Shaping a nanobody against an EVE domain protein

The target is an EVE domain-containing protein from Chloroflexota, or possibly one domain of it.

Target sequence: MPTPGIKLVRAGWNDDAIIGFSDRGAARWHDSLPPGTRMLVYETTSKPKGSTAKGAKAIVGEVEVTGTFEEGEQLRAPGEDHDRLLPVKTVIRRNDANPVPLERVREIIDDPKWPRMGETWKPLTETQYRELVQLLRGE

Starting nanobody: QVQLQESGGGLVQPGGSLRLSCAASGTPVSKLFLGWYRQAPGKERELVASIFRKGTINYAESVEGRFTISRDNVKNTLYLQMNSLKPEDTAMYYCRDILRNSWGQGTQVTVSS

In silico complex, binder last:
Amino acid sequence: MPTPGIKLVRAGWNDDAIIGFSDRGAARWHDSLPPGTRMLVYETTSKPKGSTAKGAKAIVGEVEVTGTFEEGEQLRAPGEDHDRLLPVKTVIRRNDANPVPLERVREIIDDPKWPRMGETWKPLTETQYRELVQLLRGE
Amino acid sequence: QVQLQESGGGLVQPGGSLRLSCAASGTPVSKLFLGWYRQAPGKERELVASIFRKGTINYAESVEGRFTISRDNVKNTLYLQMNSLKPEDTAMYYCRDILRNSWGQGTQVTVSS
Repeated sequence: MPTPGIKLVRAGWNDDAIIGFSDRGAARWHDSLPPGTRMLVYETTSKPKGSTAKGAKAIVGEVEVTGTFEEGEQLRAPGEDHDRLLPVKTVIRRNDANPVPLERVREIIDDPKWPRMGETWKPLTETQYRELVQLLRGE
Repeated sequence: QVQLQESGGGLVQPGGSLRLSCAASGTPVSKLFLGWYRQAPGKERELVASIFRKGTINYAESVEGRFTISRDNVKNTLYLQMNSLKPEDTAMYYCRDILRNSWGQGTQVTVSS
């Protein structure tokens, strides 16, 4: 089973079909994100332009990787990062989840300073993953 | 401008079949991340099936084996073939350009005796 992890997403995440990475993030994690990888989705307070969504500051769902990275639709200027898109399917829907707040996540991963700027993927040990999923399911 | 137009919905008996169409304009369907979603009364929209530019296809567990997503690059159209329809498949069905978060207007599917 591929190593599971936490993926940071911006406020208003309701996308059960793709997960976005920067070019640098995709290049860094490409070999660690094969189909079958489980991602716990952590919603930050960062908002897309024009959005009124409020971020949960919590893990709000779980998805599973189903394909390989694809390029986003619009090309950026040379030297800028691009969106890379990873096909996923939903494992735990937002409305079926018990959100796991930031402070509880920090306790389980034993990192009181997580998350760190510029890093949107955090690999988990099997034990950390199981504990977080149990909380997310309300178990 | 409006980019997606669904059609093909209707009333059908349990066990019947329907094929939904989503005509896209302005952009080839082969370059889009496309999905079919449905929304039953009082429920959230849910992903039914998706197809990605490289050909990855996903289905909701509830429809796998019964529904088939496909695209026709000549007609620039996304399809959803729905077989063995059940009353719980009753919903408004929408096609979506997933990347741009653009939705069609929807087509109603009603499965009833």

The site combines acidic residues such as Asp16 and Glu70 with a nonpolar patch around Ile18, Leu75, Leu85 and Pro87. Numbering runs sequentially along each chain, without an antibody scheme. Every structure and binding outcome here is predicted, and none is measured. All swaps are in the nanobody, and the starting sequence is the first running best.

1. True or false: p.Phe52Met/p.Arg53Lys is predicted to outperform the running best? False, it falls far behind. In CDR2, Phe52 rests against target Ala17, Ile18 and Pro87, while Arg53 forms a salt bridge with target Glu70. The variant has no reliable placement, so its contacts cannot show which swap matters.

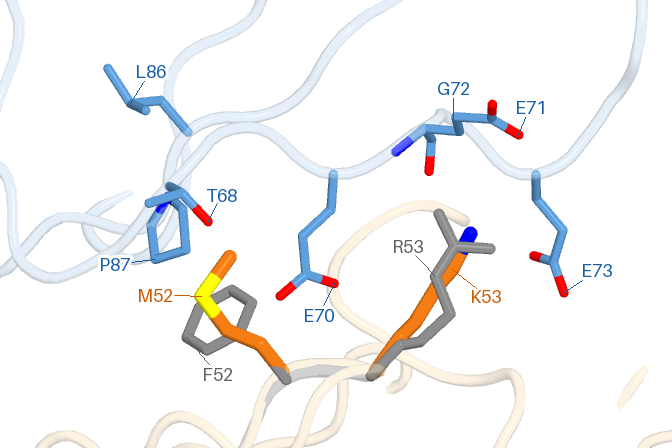
Swaps p.Phe52Met/p.Arg53Lys are laid onto the earlier pose near target Glu70 and Pro87, with old side chains gray, new ones orange and target residues blue. Only one of the repeated predictions is pictured each time, with dashes for its possible hydrogen bonds; the text counts only contacts that most of the models share.

2. Does p.Phe52Lys/p.Asn58Ser reduce predicted binding? Yes, sharply, and no dependable pose emerges. Lysine brings charge to a largely nonpolar spot, and serine may be too short to copy the hydrogen bond from CDR2's Asn58 to target Thr66. Either could contribute.

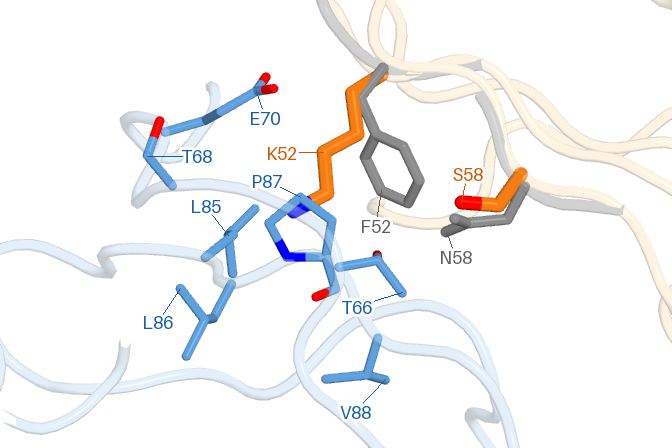
Swaps p.Phe52Lys/p.Asn58Ser are laid onto the earlier pose near target Thr66 and Pro87.

3. Is p.Arg53Pro/p.Leu99Ala favourable or unfavourable for predicted binding? Favourable, and it becomes the running best. Pro53 lies against target Glu70, giving up arginine's salt bridge and hydrogen bonds. In CDR3, Leu99 touches target Gly72, Glu73 and Leu85, whereas Ala99 meets Leu75. Salt bridges from nanobody Glu46 and Arg100 also disappear. Compact side chains may let the loops seat better, though neither swap earns separate credit.

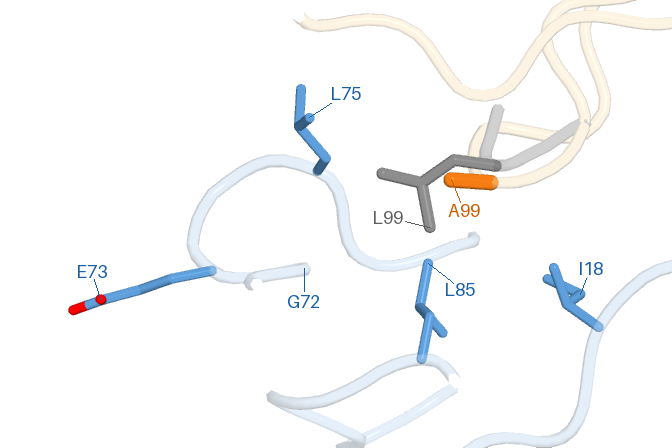
Swap p.Leu99Ala appears with target Glu73, Leu75 and Leu85.

4. How does p.Phe52Leu/p.Pro53Arg compare with the running best in predicted affinity? It falls far short, with no trustworthy pose. It removes both the aromatic ring on the target's nonpolar patch and the proline against target Glu70. Arg53 docks in the starting design, which casts suspicion on Leu52.

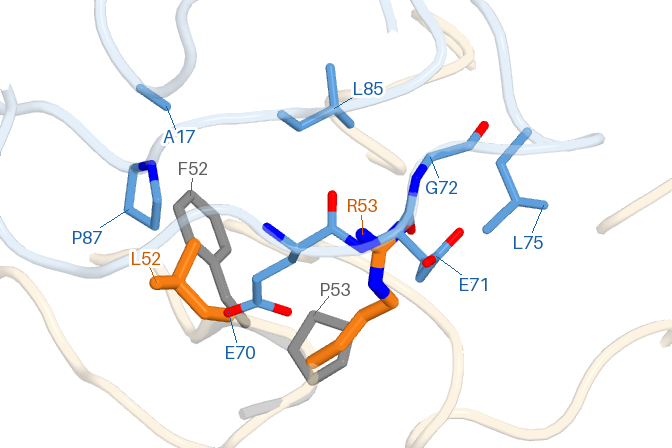
Swaps p.Phe52Leu/p.Pro53Arg are laid onto the earlier pose near target Ala17, Glu70 and Pro87.

5. True or false: p.Phe33Ile/p.Ile98Asn is expected to beat the running best? True, and both swaps carry forward. In CDR1, Phe33 contacts target Glu70, Leu75 and Leu85, while the smaller Ile33 meets Ile18 and Leu85. In CDR3, Asn98 trades nonpolar contact with target Ala17 and Ile18 for a hydrogen bond to Asp16. Nanobody Glu46 also regains its salt bridge to target Arg93, leaving several possible sources for the gain.

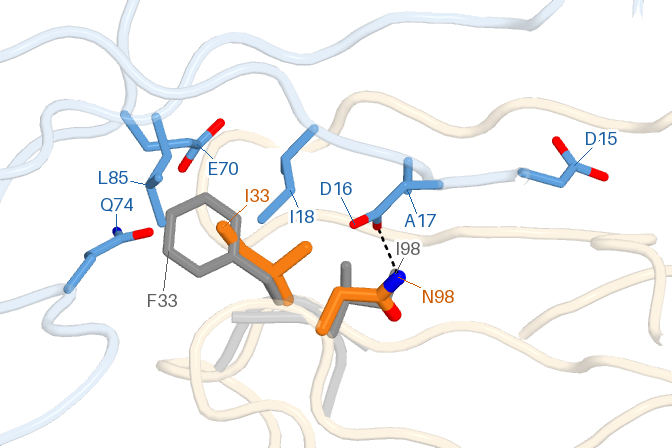
Swaps p.Phe33Ile/p.Ile98Asn appear with target Asp16, Ile18 and Leu85.

6. Does p.Ile33Leu/p.Phe52Trp weaken modelled binding? Yes, greatly. Leu33 moves from target Ile18 and Leu85 to Ala17 and Leu75. Trp52 keeps target Ile18 and Pro87 and adds Leu75, but loses Ala17 and Glu70. The pose shifts, and nanobody Lys54 loses hydrogen bonds to target Thr68 and the Phe69 backbone, perhaps because the larger ring displaces CDR2.

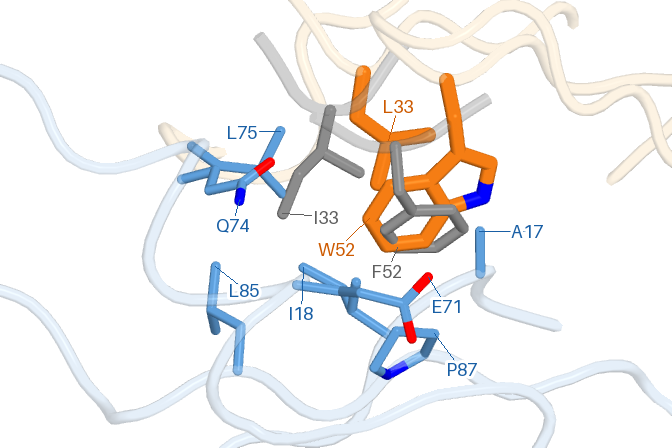
Swaps p.Ile33Leu/p.Phe52Trp appear with target Ile18, Leu75 and Pro87.

7. Does the prediction count p.Phe52Tyr/p.Arg100Lys as favourable or unfavourable? Neither, it looks neutral, and the running best stays. Tyr52 keeps most of phenylalanine's contacts and hydrogen-bonds to the target's Ala17 backbone. In CDR3, Arg100 only grazes the target, whereas Lys100 bonds to its backbone at Gln74 and Arg76. Losing the Glu46 salt bridge and nanobody Lys54's bond to target Thr68 may offset these gains.

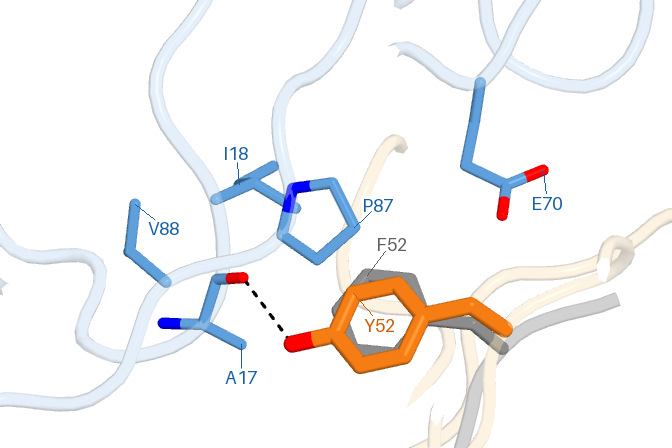
Swap p.Phe52Tyr appears with target Ala17, Glu70 and Pro87.

8. Where does p.Ile33Val/p.Asn58Tyr stand against the running best in predicted affinity? Far below it. Val33 retains target Ile18 but loses Leu85. Tyr58 keeps target Lys89 but forfeits the hydrogen bond to Thr66, which nanobody Thr56 also stops touching. A bulky ring may suit this polar edge poorly, although valine's share is unknown.

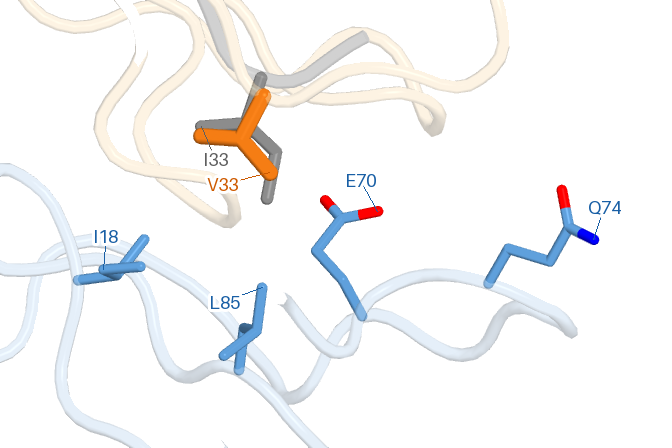
Swap p.Ile33Val appears with target Ile18 and Leu85.

9. True or false: p.Ser50Arg/p.Ala99Arg is predicted to outperform the running best? False, it does much worse. Ser50, in CDR2, and Ala99 only brush the target. Arg50 forms a salt bridge with target Asp16, and Arg99 forms one with Asp83 while lying against Leu75 and Leu85. Yet framework residues Glu44, Glu46 and Leu47 lose contacts, suggesting that the long side chains disturb the overall fit.

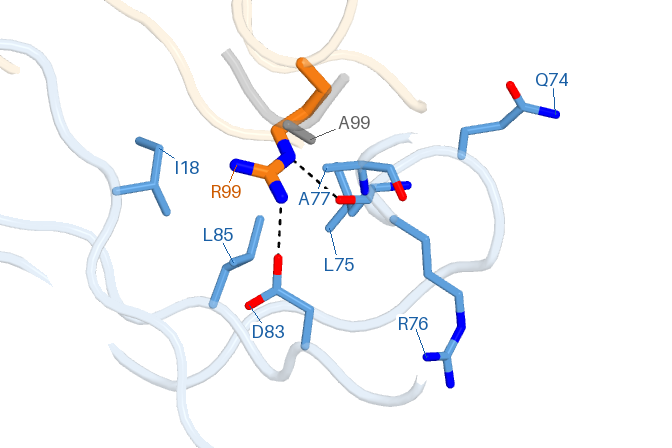
Swap p.Ala99Arg appears with target Leu75, Asp83 and Leu85.

10. Does p.Asn58His/p.Arg100Lys lower computed affinity? Yes, it lowers it. Lys100 again bonds to the target backbone at Gln74 and Arg76, while His58 keeps target Lys89 but loses Thr66. Since Lys100 also features in the neutral design 7, histidine is the likelier cause.

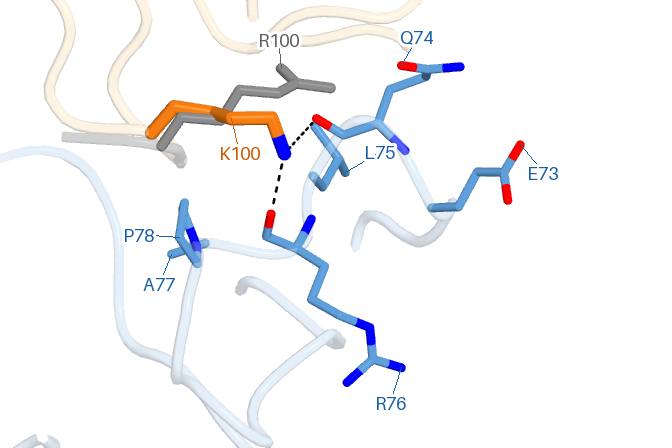
Swap p.Arg100Lys appears with target Gln74 and Arg76.

11. Is p.Phe52Trp/p.Thr56Ile expected to help or hinder binding? It hinders it. Trp52 gives up target Ala17 and spreads onto Leu85 and Leu86. In CDR2, Ile56 keeps threonine's contact with target Pro87 but loses Thr66. Nanobody Lys54 sheds hydrogen bonds to target Thr68, Phe69 and Glu70, echoing design 6 and suggesting that tryptophan crowds this loop.

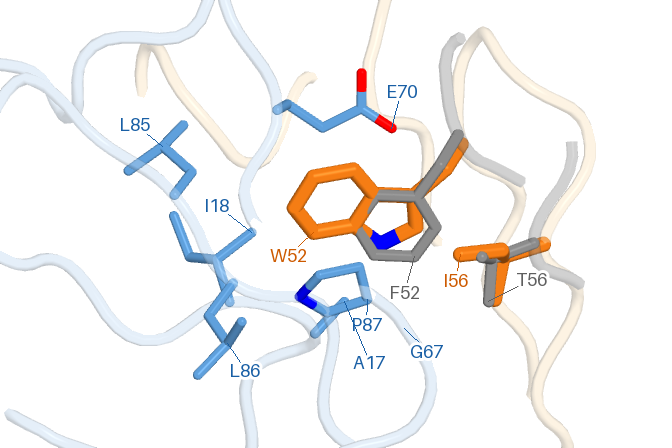
Swaps p.Phe52Trp/p.Thr56Ile appear with target Glu70, Leu85 and Pro87.

12. How does the predicted affinity of p.Ile33His/p.Asn98Gln measure up to the running best? It trails badly, and the placement is uncertain. Histidine puts a polar ring where Ile33 meets target Ile18 and Leu85, and glutamine lengthens the side chain that bonds to target Asp16. Either mismatch is plausible.

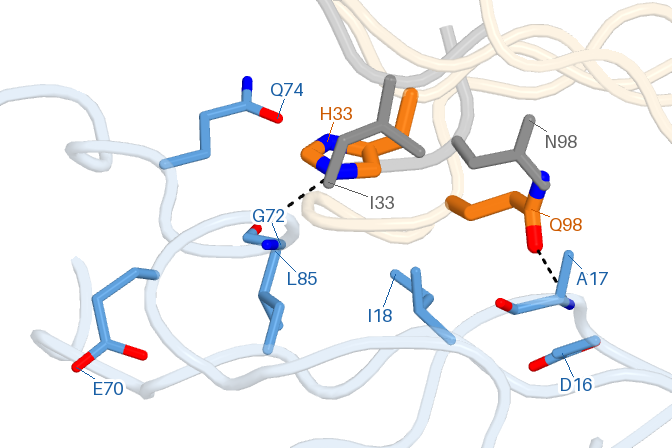
Swaps p.Ile33His/p.Asn98Gln appear with target Asp16, Ile18 and Leu85.

13. True or false: p.Phe52Gly/p.Arg100Val is modelled to bind better than the running best? False, it is far worse and finds no credible pose. Arg100 makes little contact beforehand, so removing the ring against target Ala17, Ile18, Glu70 and Pro87 seems the greater loss.

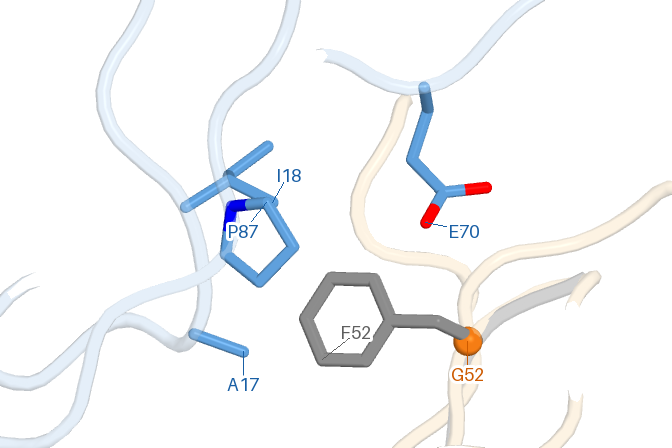
Swap p.Phe52Gly is laid onto the earlier pose near target Ile18 and Pro87.

14. Does p.Ser50Gly/p.Pro53His reduce predicted binding? Yes, steeply, with no reliable pose. Ser50 and Pro53 only skim target Ala17 and Glu70, respectively, so their contacts explain little. Both swaps could loosen CDR2.

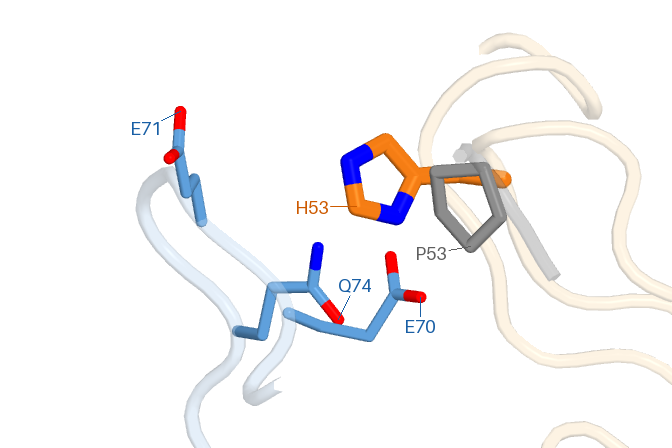
Swap p.Pro53His is laid onto the earlier pose near target Glu70 and Glu71.

15. Is p.Ile33Ala/p.Asn98Ile favourable or unfavourable for computed affinity? Favourable, and it becomes the running best. Ala33 leaves target Ile18 and only brushes Leu75 and Leu85. Ile98 exchanges the bond to target Asp16 for renewed contact with Ala17 and Ile18, while nanobody Pro53 settles against target Glu70 and Leu75. This design differs from design 3 only at position 33, so alanine is favoured over phenylalanine in that background, perhaps because it lets its neighbours approach.

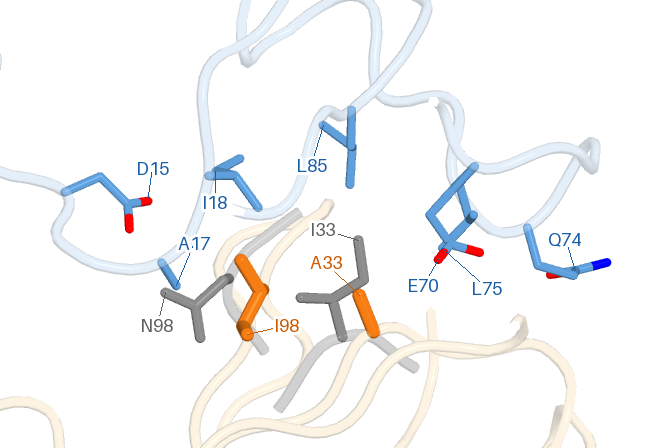
Swaps p.Ile33Ala/p.Asn98Ile appear with target Ala17, Ile18 and Leu75.

16. How does p.Leu32Lys/p.Pro53Gly compare with the running best in predicted affinity? It falls short. In CDR1, Leu32 grazes target Gln74 and Leu75, while Lys32 grazes Glu70. Gly53 replaces proline's contacts with a backbone hydrogen bond to target Glu70. The pose shifts, and nanobody Thr27 and Lys31 lose close contact with target Gln74. Added flexibility or the new charge could be responsible.

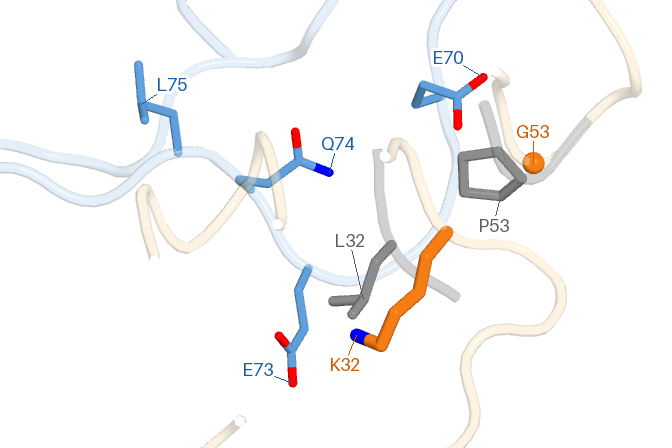
Swaps p.Leu32Lys/p.Pro53Gly appear with target Glu70, Gln74 and Leu75.

The best overall is design 15, which differs from the start by p.Phe33Ala/p.Arg53Pro/p.Leu99Ala. It is predicted to bind far better than the start, with a confidently modelled interface.

Final nanobody: QVQLQESGGGLVQPGGSLRLSCAASGTPVSKLALGWYRQAPGKERELVASIFPKGTINYAESVEGRFTISRDNVKNTLYLQMNSLKPEDTAMYYCRDIARNSWGQGTQVTVSS

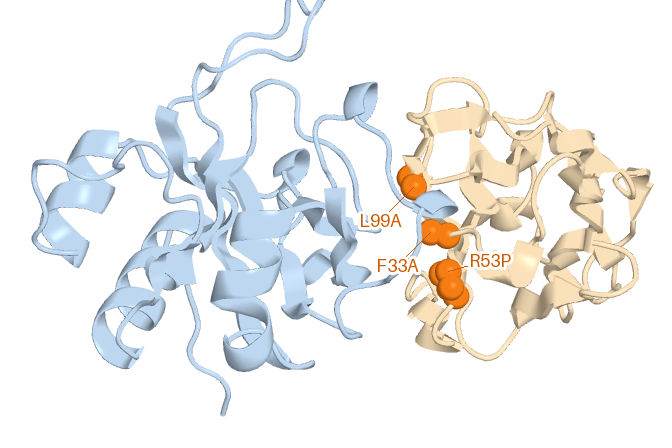
The final complex shows the target in pale blue and the nanobody in pale orange, with side chains that differ from the start as orange spheres.

The predictions favour a nanobody that covers the target's Ala17, Ile18 and Pro87 with Phe52 and Ile98. Tyrosine appears tolerable at 52, while every design with a non-aromatic residue or tryptophan there fares worse, always alongside another swap. Positions 33, 53 and 99 do best with compact alanine, proline and alanine, near target Leu75.

Polar nanobody residues secure the edges. Lys54 bonds to target Thr68, Phe69 and Glu70, Asn58 to Thr66, and Thr27 to Gln74. Arg100 bonds along target Glu73, Gln74 and Arg76, and Arg96 pairs with Asp15. The predictions discourage rings at 58 and adding arginines at 50 and 99 together: on this acidic surface, close fit appears to count for more than extra salt bridges.